Engineer: This site mixes charged side chains with aromatic and aliphatic ones, so a binder has to cover greasy surface without leaving charges unpartnered. What are we working with?

Analyst: The target is an AraC family transcriptional regulator from Bacteroidota, possibly a single domain of it, and the binder is a 67-residue miniprotein. Every structure and binding effect here is computed, not measured in a laboratory.

Engineer: The target sequence is MKIYIKNMVCIRCKMVVQEQLKKMSLHHTVVKLGEVEVTDPLTNTQLNEFRTGLLKFGLIVLDDKKSMLIDKIKKVIIELIHYENEPLGINFSVYLSKKLNHEYTYMANLFSEVEGVNVEHYMISHKIERVKELLVYDKLSLTEISYKLSYSSVAHLCNQFKKITGITPSDFKKSSIENYRQAG

The starting binder is QVSEEAALAILERMYAAPDQSAIDRIIREARKNGISAKELLRYLEEFGDPYDPRFYSIRFALRVAAQ

Backbone model:
């Protein structure tokens, strides 16, 4: 179960959340900026105690509908980038809005408030990881990858890849092939 | 014997790695200490966060090393 927390954007906020969970004797928790993952669902009493304890510090536990929407946004992006084999035929904002039945700006603002990064950056990060896989495992050309991932051009893909990873796709592929031979 | 604690510590280092070369170096160090890429991949799939983009980089590196 993931619990999303608005305004949790700093390490001090993370410590506040960790202390509240410790006070409640909740074990097997993972605390990240903007979210907590618990092994077992909280009871309504536990959730109310958690919500009340964090509100004192200006940390707002999202309601179930908003939390589910954050999860759905992430799942749509992951399915689109890592598991879909066909390029997206329409603008991503239009696609997301139609898929989740919410206005794009509403979803993007909520995502930014919780995750601390905008939804486009989150998607680009996943695209770059997928480029790495397609280059090395599936041995697709940069032209094929740019089409598959809806880049406007090979140049756009290469510039974005270098901006995120610090190296060109060609250098990444070359380095990965060398490591593949050394991995026994 | 591979301890869960040791494997999770190695995964945390890979999540913090600045580039692919650092990830590959961490994997090689783990092998020298008796922790295989196949074991690390099993722990990643059990405890990793597939919502984090770095999950896919690490999974890729471990799959290559496990060949």
């Amino acid at each position: 179960m993931k619990i999303y927390i608005k305004n949790m954007v700093c390490i001090r906020c993370k410590m506040v959340v960790q202390e509240q969970l410790k006070k409640m004797s909740l074990h097997h928790t993972v605390v990240k900026l903007g979210e907590v993952e618990v092994t077992d669902p909280l009871t309504n009493t536990q959730l109310n105690e958690f919500r009340t304890g964090l509100l004192k510090f200006g940390l707002i536990v999202l309601d179930d509908k908003k939390s589910m929407l954050i999860d759905k946004i992430k799942k749509v992006i992951i399915e689109l980038i890592h598991y879909e084999n066909e390029p997206l035929g329409i603008n991503f904002s239009v696609y997301l809005s139609k898929k989740l039945n919410h206005e794009y700006t509403y979803m993007a603002n909520l995502f930014s408030e919780v995750e601390g990064v905008n939804v486009e950056h989150y998607m680009i990060s996943h695209k770059i990881e997928r480029v790495k896989e397609l280059l090395v495992y599936d041995k697709l050309s940069l032209t094929e990858i740019s089409y598959k991932l809806s880049y406007s051009s090979v140049a756009h893909l290469c510039n974005q890849f270098k901006k995120i990873t610090g190296i060109t796709p060609s250098d990444f592929k070359k380095s990965s092939i060398e490591n593949y031979r050394q991995a026994g | 014997q591979v301890s869960e604690e040791a494997a999770l510590a190695i995964l945390e280092r890979m999540y913090a790695a600045p580039d692919q070369s650092a990830i590959d170096r961490i994997i090689r160090e783990a092998r020298k200490n008796g922790i295989s890429a196949k074991e690390l991949l099993r722990y990643l799939e059990e405890f990793g966060d597939p919502y984090d983009p770095r999950f896919y980089s690490i999974r890729f590196a471990l799959r290559v090393a496990a060949q």

Each step changes the binder, working from the current lead. What does p.Arg59Asn do in helix 4?

Analyst: Predicted affinity falls. Arg59 forms a salt bridge with target Glu133, whereas asparagine, shorter and neutral, finds no steady partner. The backbone hydrogen bond from binder Phe60 to target Tyr137 also goes. Arginine's reach and charge probably both matter, and it stays.

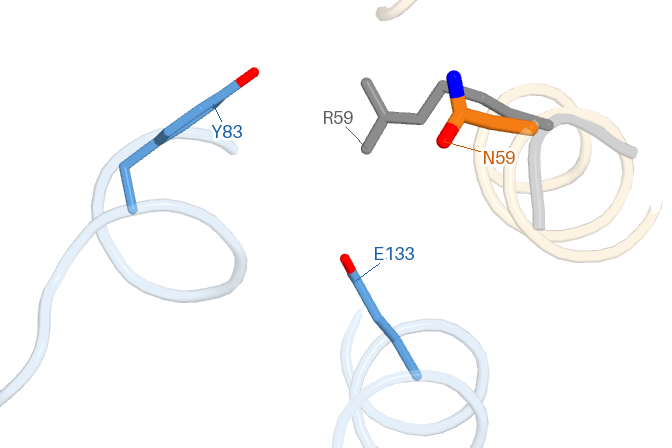
The change p.Arg59Asn near target Tyr83 and Glu133, with the old side chain gray, the new one orange and target residues blue. Only one of the repeated predictions is pictured each time, with dashes for its possible hydrogen bonds; some don't hold up in repeat predictions, and the text doesn't count them.

Engineer: What about p.Tyr51Glu, p.Phe60Arg and p.Val64Arg together?

Analyst: The design ranks far worse, with no reliable docking. In the lead, loop residue Tyr51 lies against target Lys74 and Ile78, while Phe60 and Val64 cover a patch around target Val136 and Tyr137. Putting charges on these surfaces is plausibly costly, though no single change can be blamed.

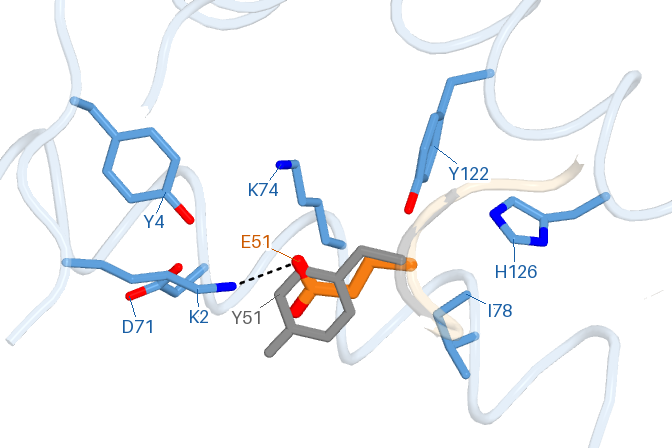
The change p.Tyr51Glu, with target Lys2, Lys74, Ile78 and Tyr122.

Engineer: And p.Val64Gln alone?

Analyst: The modelled interaction gets weaker. Valine rests against target Tyr137 and Tyr180. Glutamine still meets Tyr180 and hydrogen-bonds to Tyr137, but no longer packs against the latter. A polar amide seems a poor substitute for hydrocarbon here.

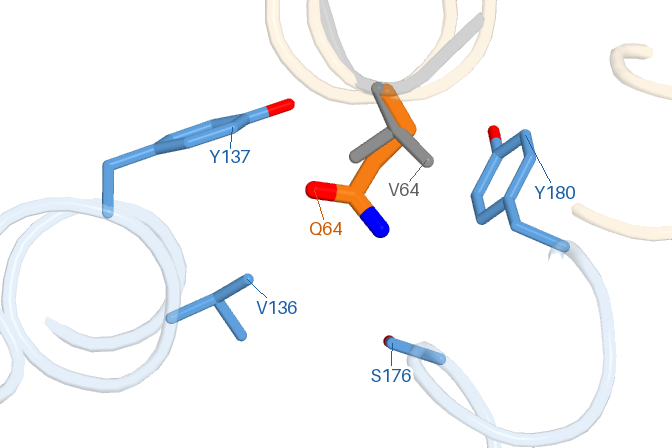
The change p.Val64Gln by target Tyr137 and Tyr180, with the old binder laid onto the new pose.

Engineer: How do p.Asp24Asn, p.Asp49Glu and p.Phe60Tyr fare?

Analyst: They are predicted to be damaging, and the binding pose becomes uncertain. Asp24 hydrogen-bonds to target Asn179, Asp49 pairs with target Lys2 and Lys32, and Phe60 sits on Val136, Tyr137 and Phe172. Each substitution looks conservative, but without a dependable pose the contacts cannot explain the loss.

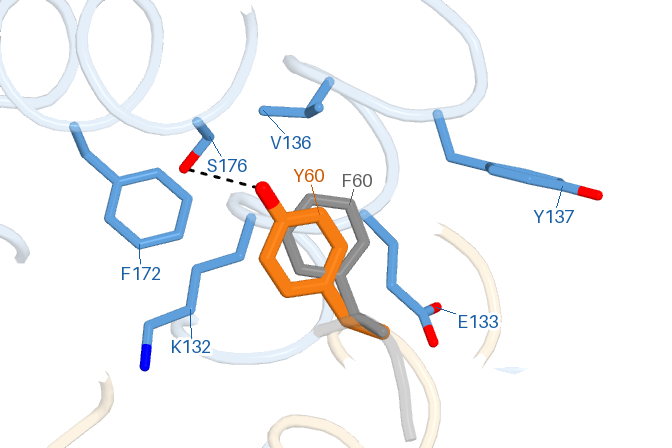
The change p.Phe60Tyr, with target Val136, Tyr137 and Phe172.

Engineer: What happens with p.Asp24Trp in helix 2?

Analyst: Predicted affinity rises sharply. Tryptophan gives up the hydrogen bond to target Asn179 but still lies against that residue. Elsewhere, binder Arg28 reaches target Ala183 and Arg59 bonds to target Tyr83, while Phe60 leaves Tyr137. The broad indole may cover this surface better than a carboxylate, which is costly to strip of water. This becomes the current lead.

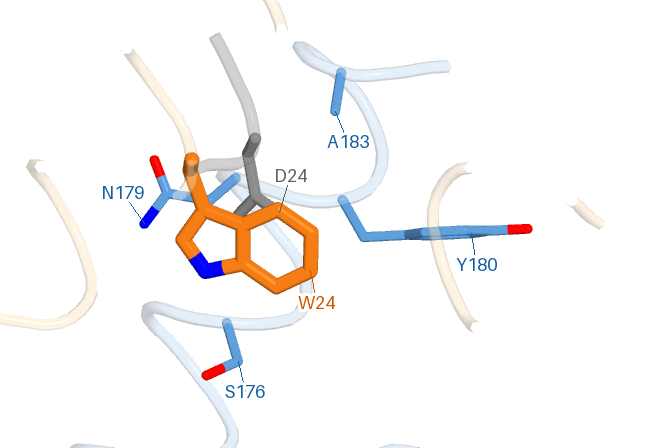
The change p.Asp24Trp, with target Asn179, Tyr180 and Ala183.

Engineer: Next come p.Gln20Asp, p.Phe60Leu and p.Val64Leu.

Analyst: That combination ranks better and is carried forward. Asp20, in helix 2, keeps glutamine's contact with target Phe172 and adds a salt bridge to target Lys132. Leu60 trades Val136 for Tyr137, while Leu64 moves from Tyr137 and Tyr180 onto Val136. The charge pair and the rearranged packing could each contribute.

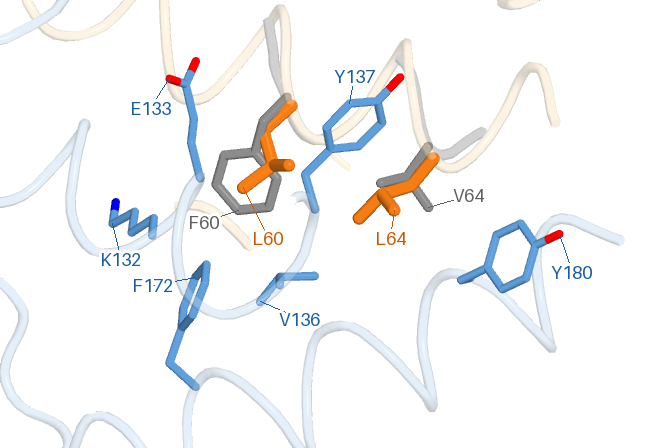
The changes p.Phe60Leu and p.Val64Leu, with target Lys132, Val136, Tyr137 and Phe172.

Engineer: What does p.Tyr56His do in helix 4?

Analyst: It weakens the modelled interaction. Tyrosine spans target His82, His126 and Glu129, but histidine misses His126, and binder Leu60 loses target Phe172. The smaller ring apparently fills the space less well, so Tyr56 stays.

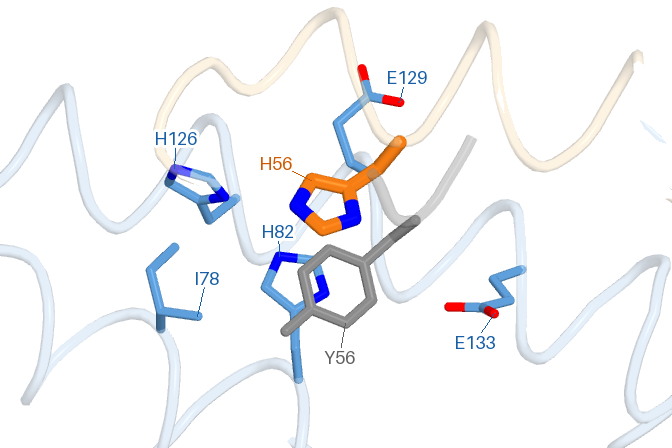
The change p.Tyr56His, with target His82, His126 and Glu129.

Engineer: And p.Leu60Gly?

Analyst: Predicted affinity drops steeply. Leucine nestles among target Lys132, Glu133, Tyr137 and Phe172, whereas glycine only grazes Glu133 and Tyr137. Removing the side chain probably leaves a gap, and glycine may also loosen the helix.

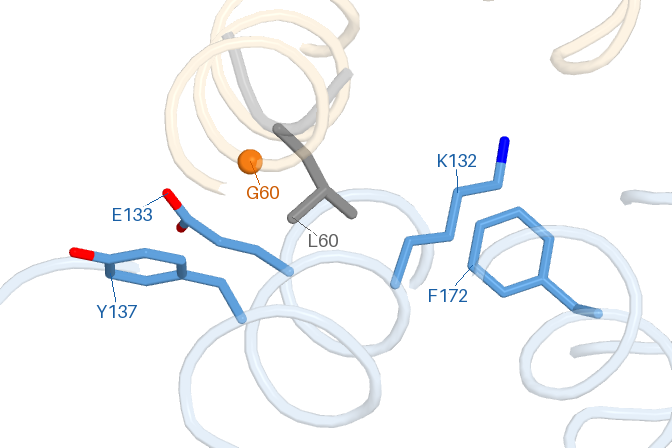
The change p.Leu60Gly, with target Lys132, Glu133, Tyr137 and Phe172.

Engineer: What about p.Arg28His, p.Pro50Asn and p.Leu64Trp?

Analyst: The result ranks worse. His28 loses arginine's hydrogen bond to target Asn179, and loop position 50 remains marginal to the interface. Trp64 extends beyond Val136 to target Tyr137 and Tyr180, but binder Trp24 loses Tyr180. The tryptophans may compete for it, though the other changes could be responsible.

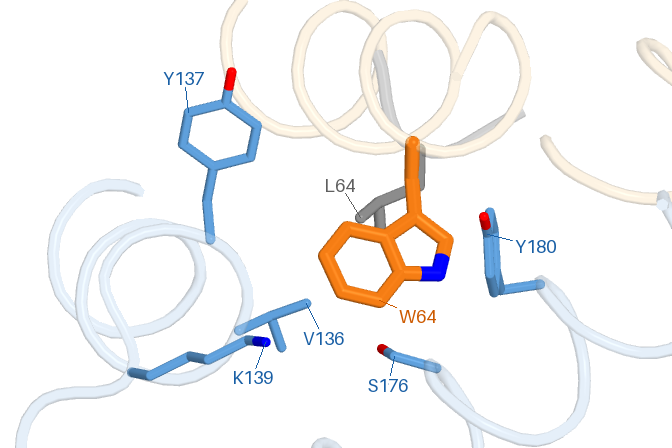
The change p.Leu64Trp, with target Val136, Tyr137 and Tyr180.

Engineer: How about p.Trp24Phe, p.Tyr56Leu and p.Arg59Ser?

Analyst: These are predicted to be very damaging, leaving no trustworthy pose. In the lead, Trp24 covers target Asn179, Tyr180 and Ala183, Tyr56 lies against the target histidines, and Arg59 pairs with Glu133. All three side chains shrink, which may remove too much support at once.

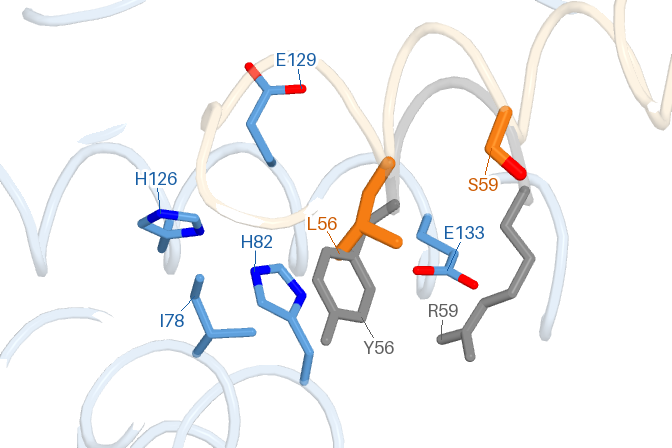
The changes p.Tyr56Leu and p.Arg59Ser, with target His82, His126, Glu129 and Glu133.

Engineer: What follows from p.Ser57Leu, p.Arg59Ile and p.Leu64Asp, all in helix 4?

Analyst: The modelled interaction gets much weaker, and the binder shifts. Ser57's hydrogen bonds to target Glu129 and Lys132 give way to leucine packing on Lys132, Glu133 and Tyr180. Ile59 loses the salt bridge, and Asp64 leaves Val136 and merely brushes Tyr137. The likely problem is mismatch, with hydrocarbon replacing polar partners and a charge replacing hydrocarbon.

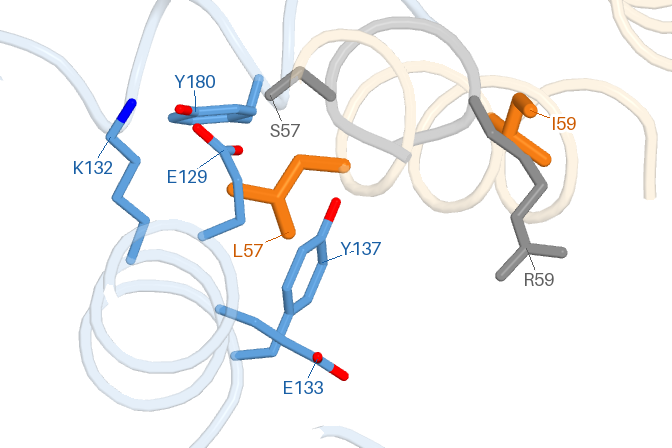
The changes p.Ser57Leu and p.Arg59Ile by target Glu129, Lys132 and Glu133, with the old binder laid onto the new pose.

Engineer: And p.Asp49Val, p.Tyr56Ser and p.Gln67His?

Analyst: This version ranks far worse and cannot be placed with confidence. In the lead, Asp49 sits near the like-charged target Glu35, and terminal Gln67 touches target Tyr180. Losing the Tyr56 ring is a reasonable suspect, given the histidine result, but this step does not isolate it.

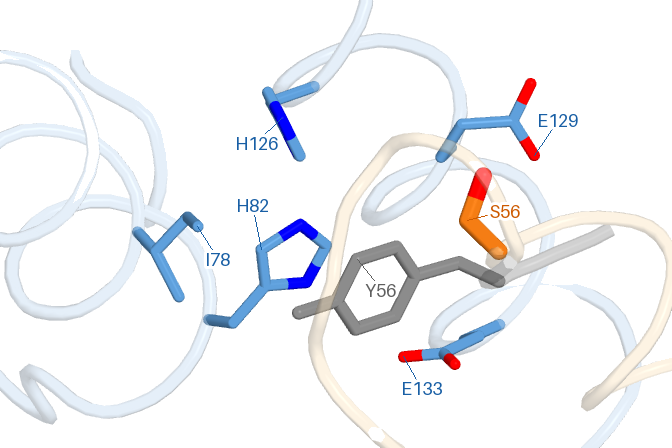
The change p.Tyr56Ser by target His82, His126 and Glu129, with the variant laid onto the earlier design's pose.

Engineer: What do p.Glu12Asp, p.Arg31Leu and p.Arg63Tyr give?

Analyst: A large fall in predicted affinity, with a displaced pose. Helix 1 position 12, previously without a steady partner, now pairs with target Arg12. However, Leu31 loses arginine's hydrogen bond to the target Ala183 backbone, Tyr63 gives up arginine's contact with Tyr137, and binder Arg59 parts from Glu133. The new salt bridge apparently cannot make up for the disrupted interface.

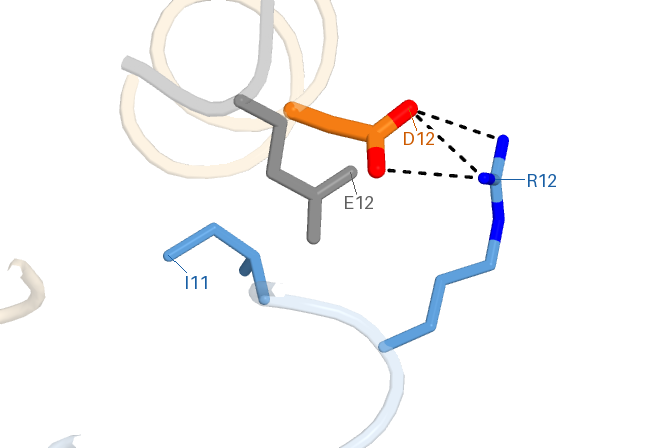
The change p.Glu12Asp by target Ile11 and Arg12, with the old binder laid onto the new pose.

Engineer: What about p.Ser21Asp, p.Arg31Lys and p.Tyr51Thr?

Analyst: They are predicted to be advantageous, giving a new current lead. Where Ser21 has no steady contact, aspartate hydrogen-bonds to target Ser175 and Asn179. Lys31 preserves the bond to the Ala183 backbone. Thr51 loses target Lys75 but keeps Lys74, Ile78 and its backbone bonds to Tyr122 and His126, and adds a hydrogen bond to target Lys2. The added polar contacts may explain the gain, which belongs to the set.

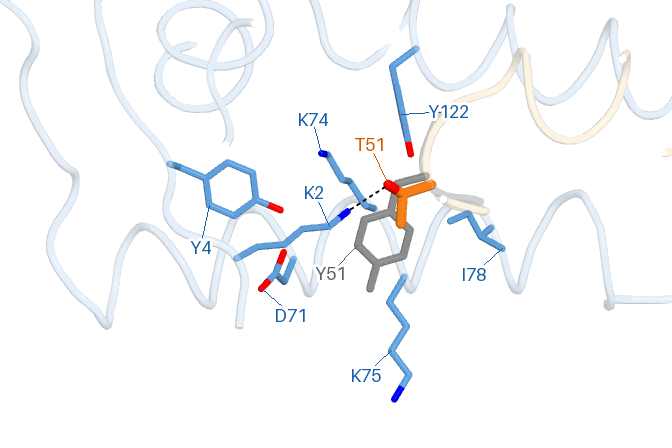
The change p.Tyr51Thr, with target Lys2, Lys74, Ile78 and Tyr122.

Engineer: And p.Ser57Gln alone?

Analyst: It is predicted to be tolerated, ranking about the same, so the lead keeps serine. Glutamine rests against target Glu129 in place of serine's hydrogen bonds to Glu129 and Lys132. Those bonds therefore seem replaceable, perhaps because water can satisfy the same groups.

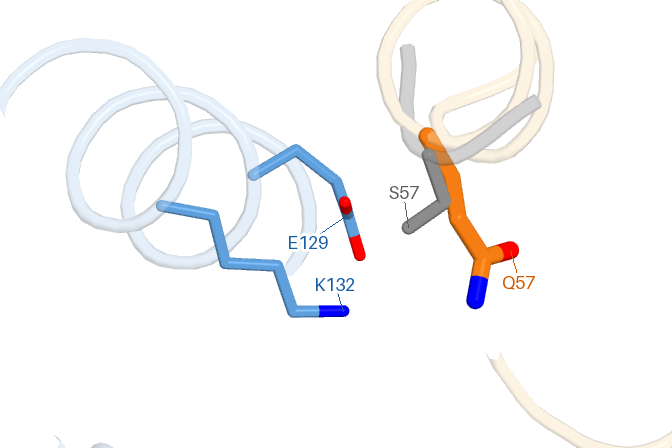
The change p.Ser57Gln, with target Glu129 and Lys132.

Engineer: How do p.Asp21Glu, p.Leu60Ile and p.Leu64Phe do?

Analyst: Predicted affinity falls. Glu21 retains the bonds to target Ser175 and Asn179, and Phe64 spreads from Val136 onto target Ser176, Ile177 and Tyr180. Yet Ile60 and binder Asp20 both lose target Phe172. Uncovering that ring may outweigh the extra packing, although the changes are not separated.

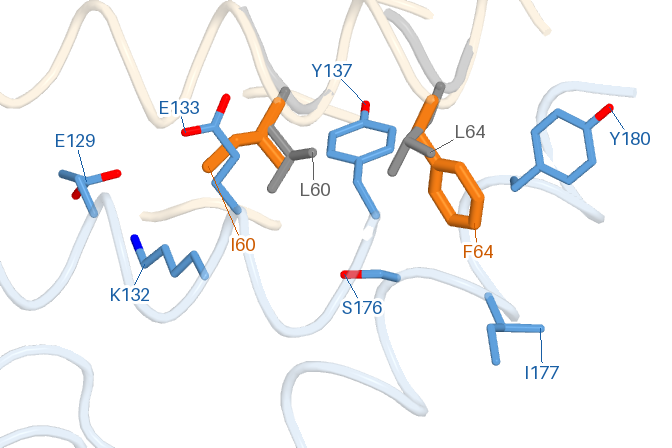
The changes p.Leu60Ile and p.Leu64Phe, with target Lys132, Tyr137, Ile177 and Tyr180.

Engineer: Which design comes out best overall?

Analyst: The one carrying p.Gln20Asp, p.Ser21Asp, p.Asp24Trp, p.Arg31Lys, p.Tyr51Thr, p.Phe60Leu and p.Val64Leu. It ranks far better than the start, and its predicted interface is confident.

Its sequence is QVSEEAALAILERMYAAPDDDAIWRIIREAKKNGISAKELLRYLEEFGDPTDPRFYSIRLALRLAAQ

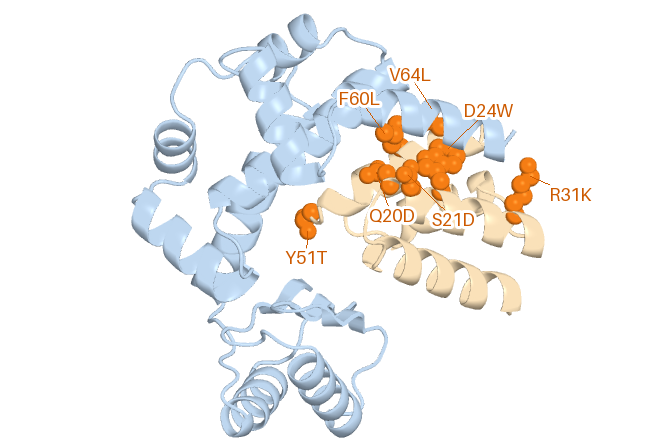
The final complex, with the target pale blue, the binder pale orange and side chains that differ from the start as orange spheres.

Engineer: So what does this target want from a binder?

Analyst: The predictions favor tryptophan at binder position 24 against target Asn179, Tyr180 and Ala183, tyrosine at 56 against His82 and His126, arginine at 59 for Glu133, and leucine at 60 reaching Tyr137 and Phe172. Single changes support each of these.

With less certainty, because they arrive in groups, the predictions favor binder Asp20 for target Lys132, Asp21 for Ser175 and Asn179, a long hydrogen-bond donor at 31, threonine at 51 and a medium-sized aliphatic residue at 64. Position 57 accepts serine or glutamine.

They argue against shrinking 56, 59 or 60 from those choices, and against polar or charged side chains at 64. Large aromatics at 64 touch more of the target but appear only in designs that rank worse, so extra contact is no reason to give up the established ones.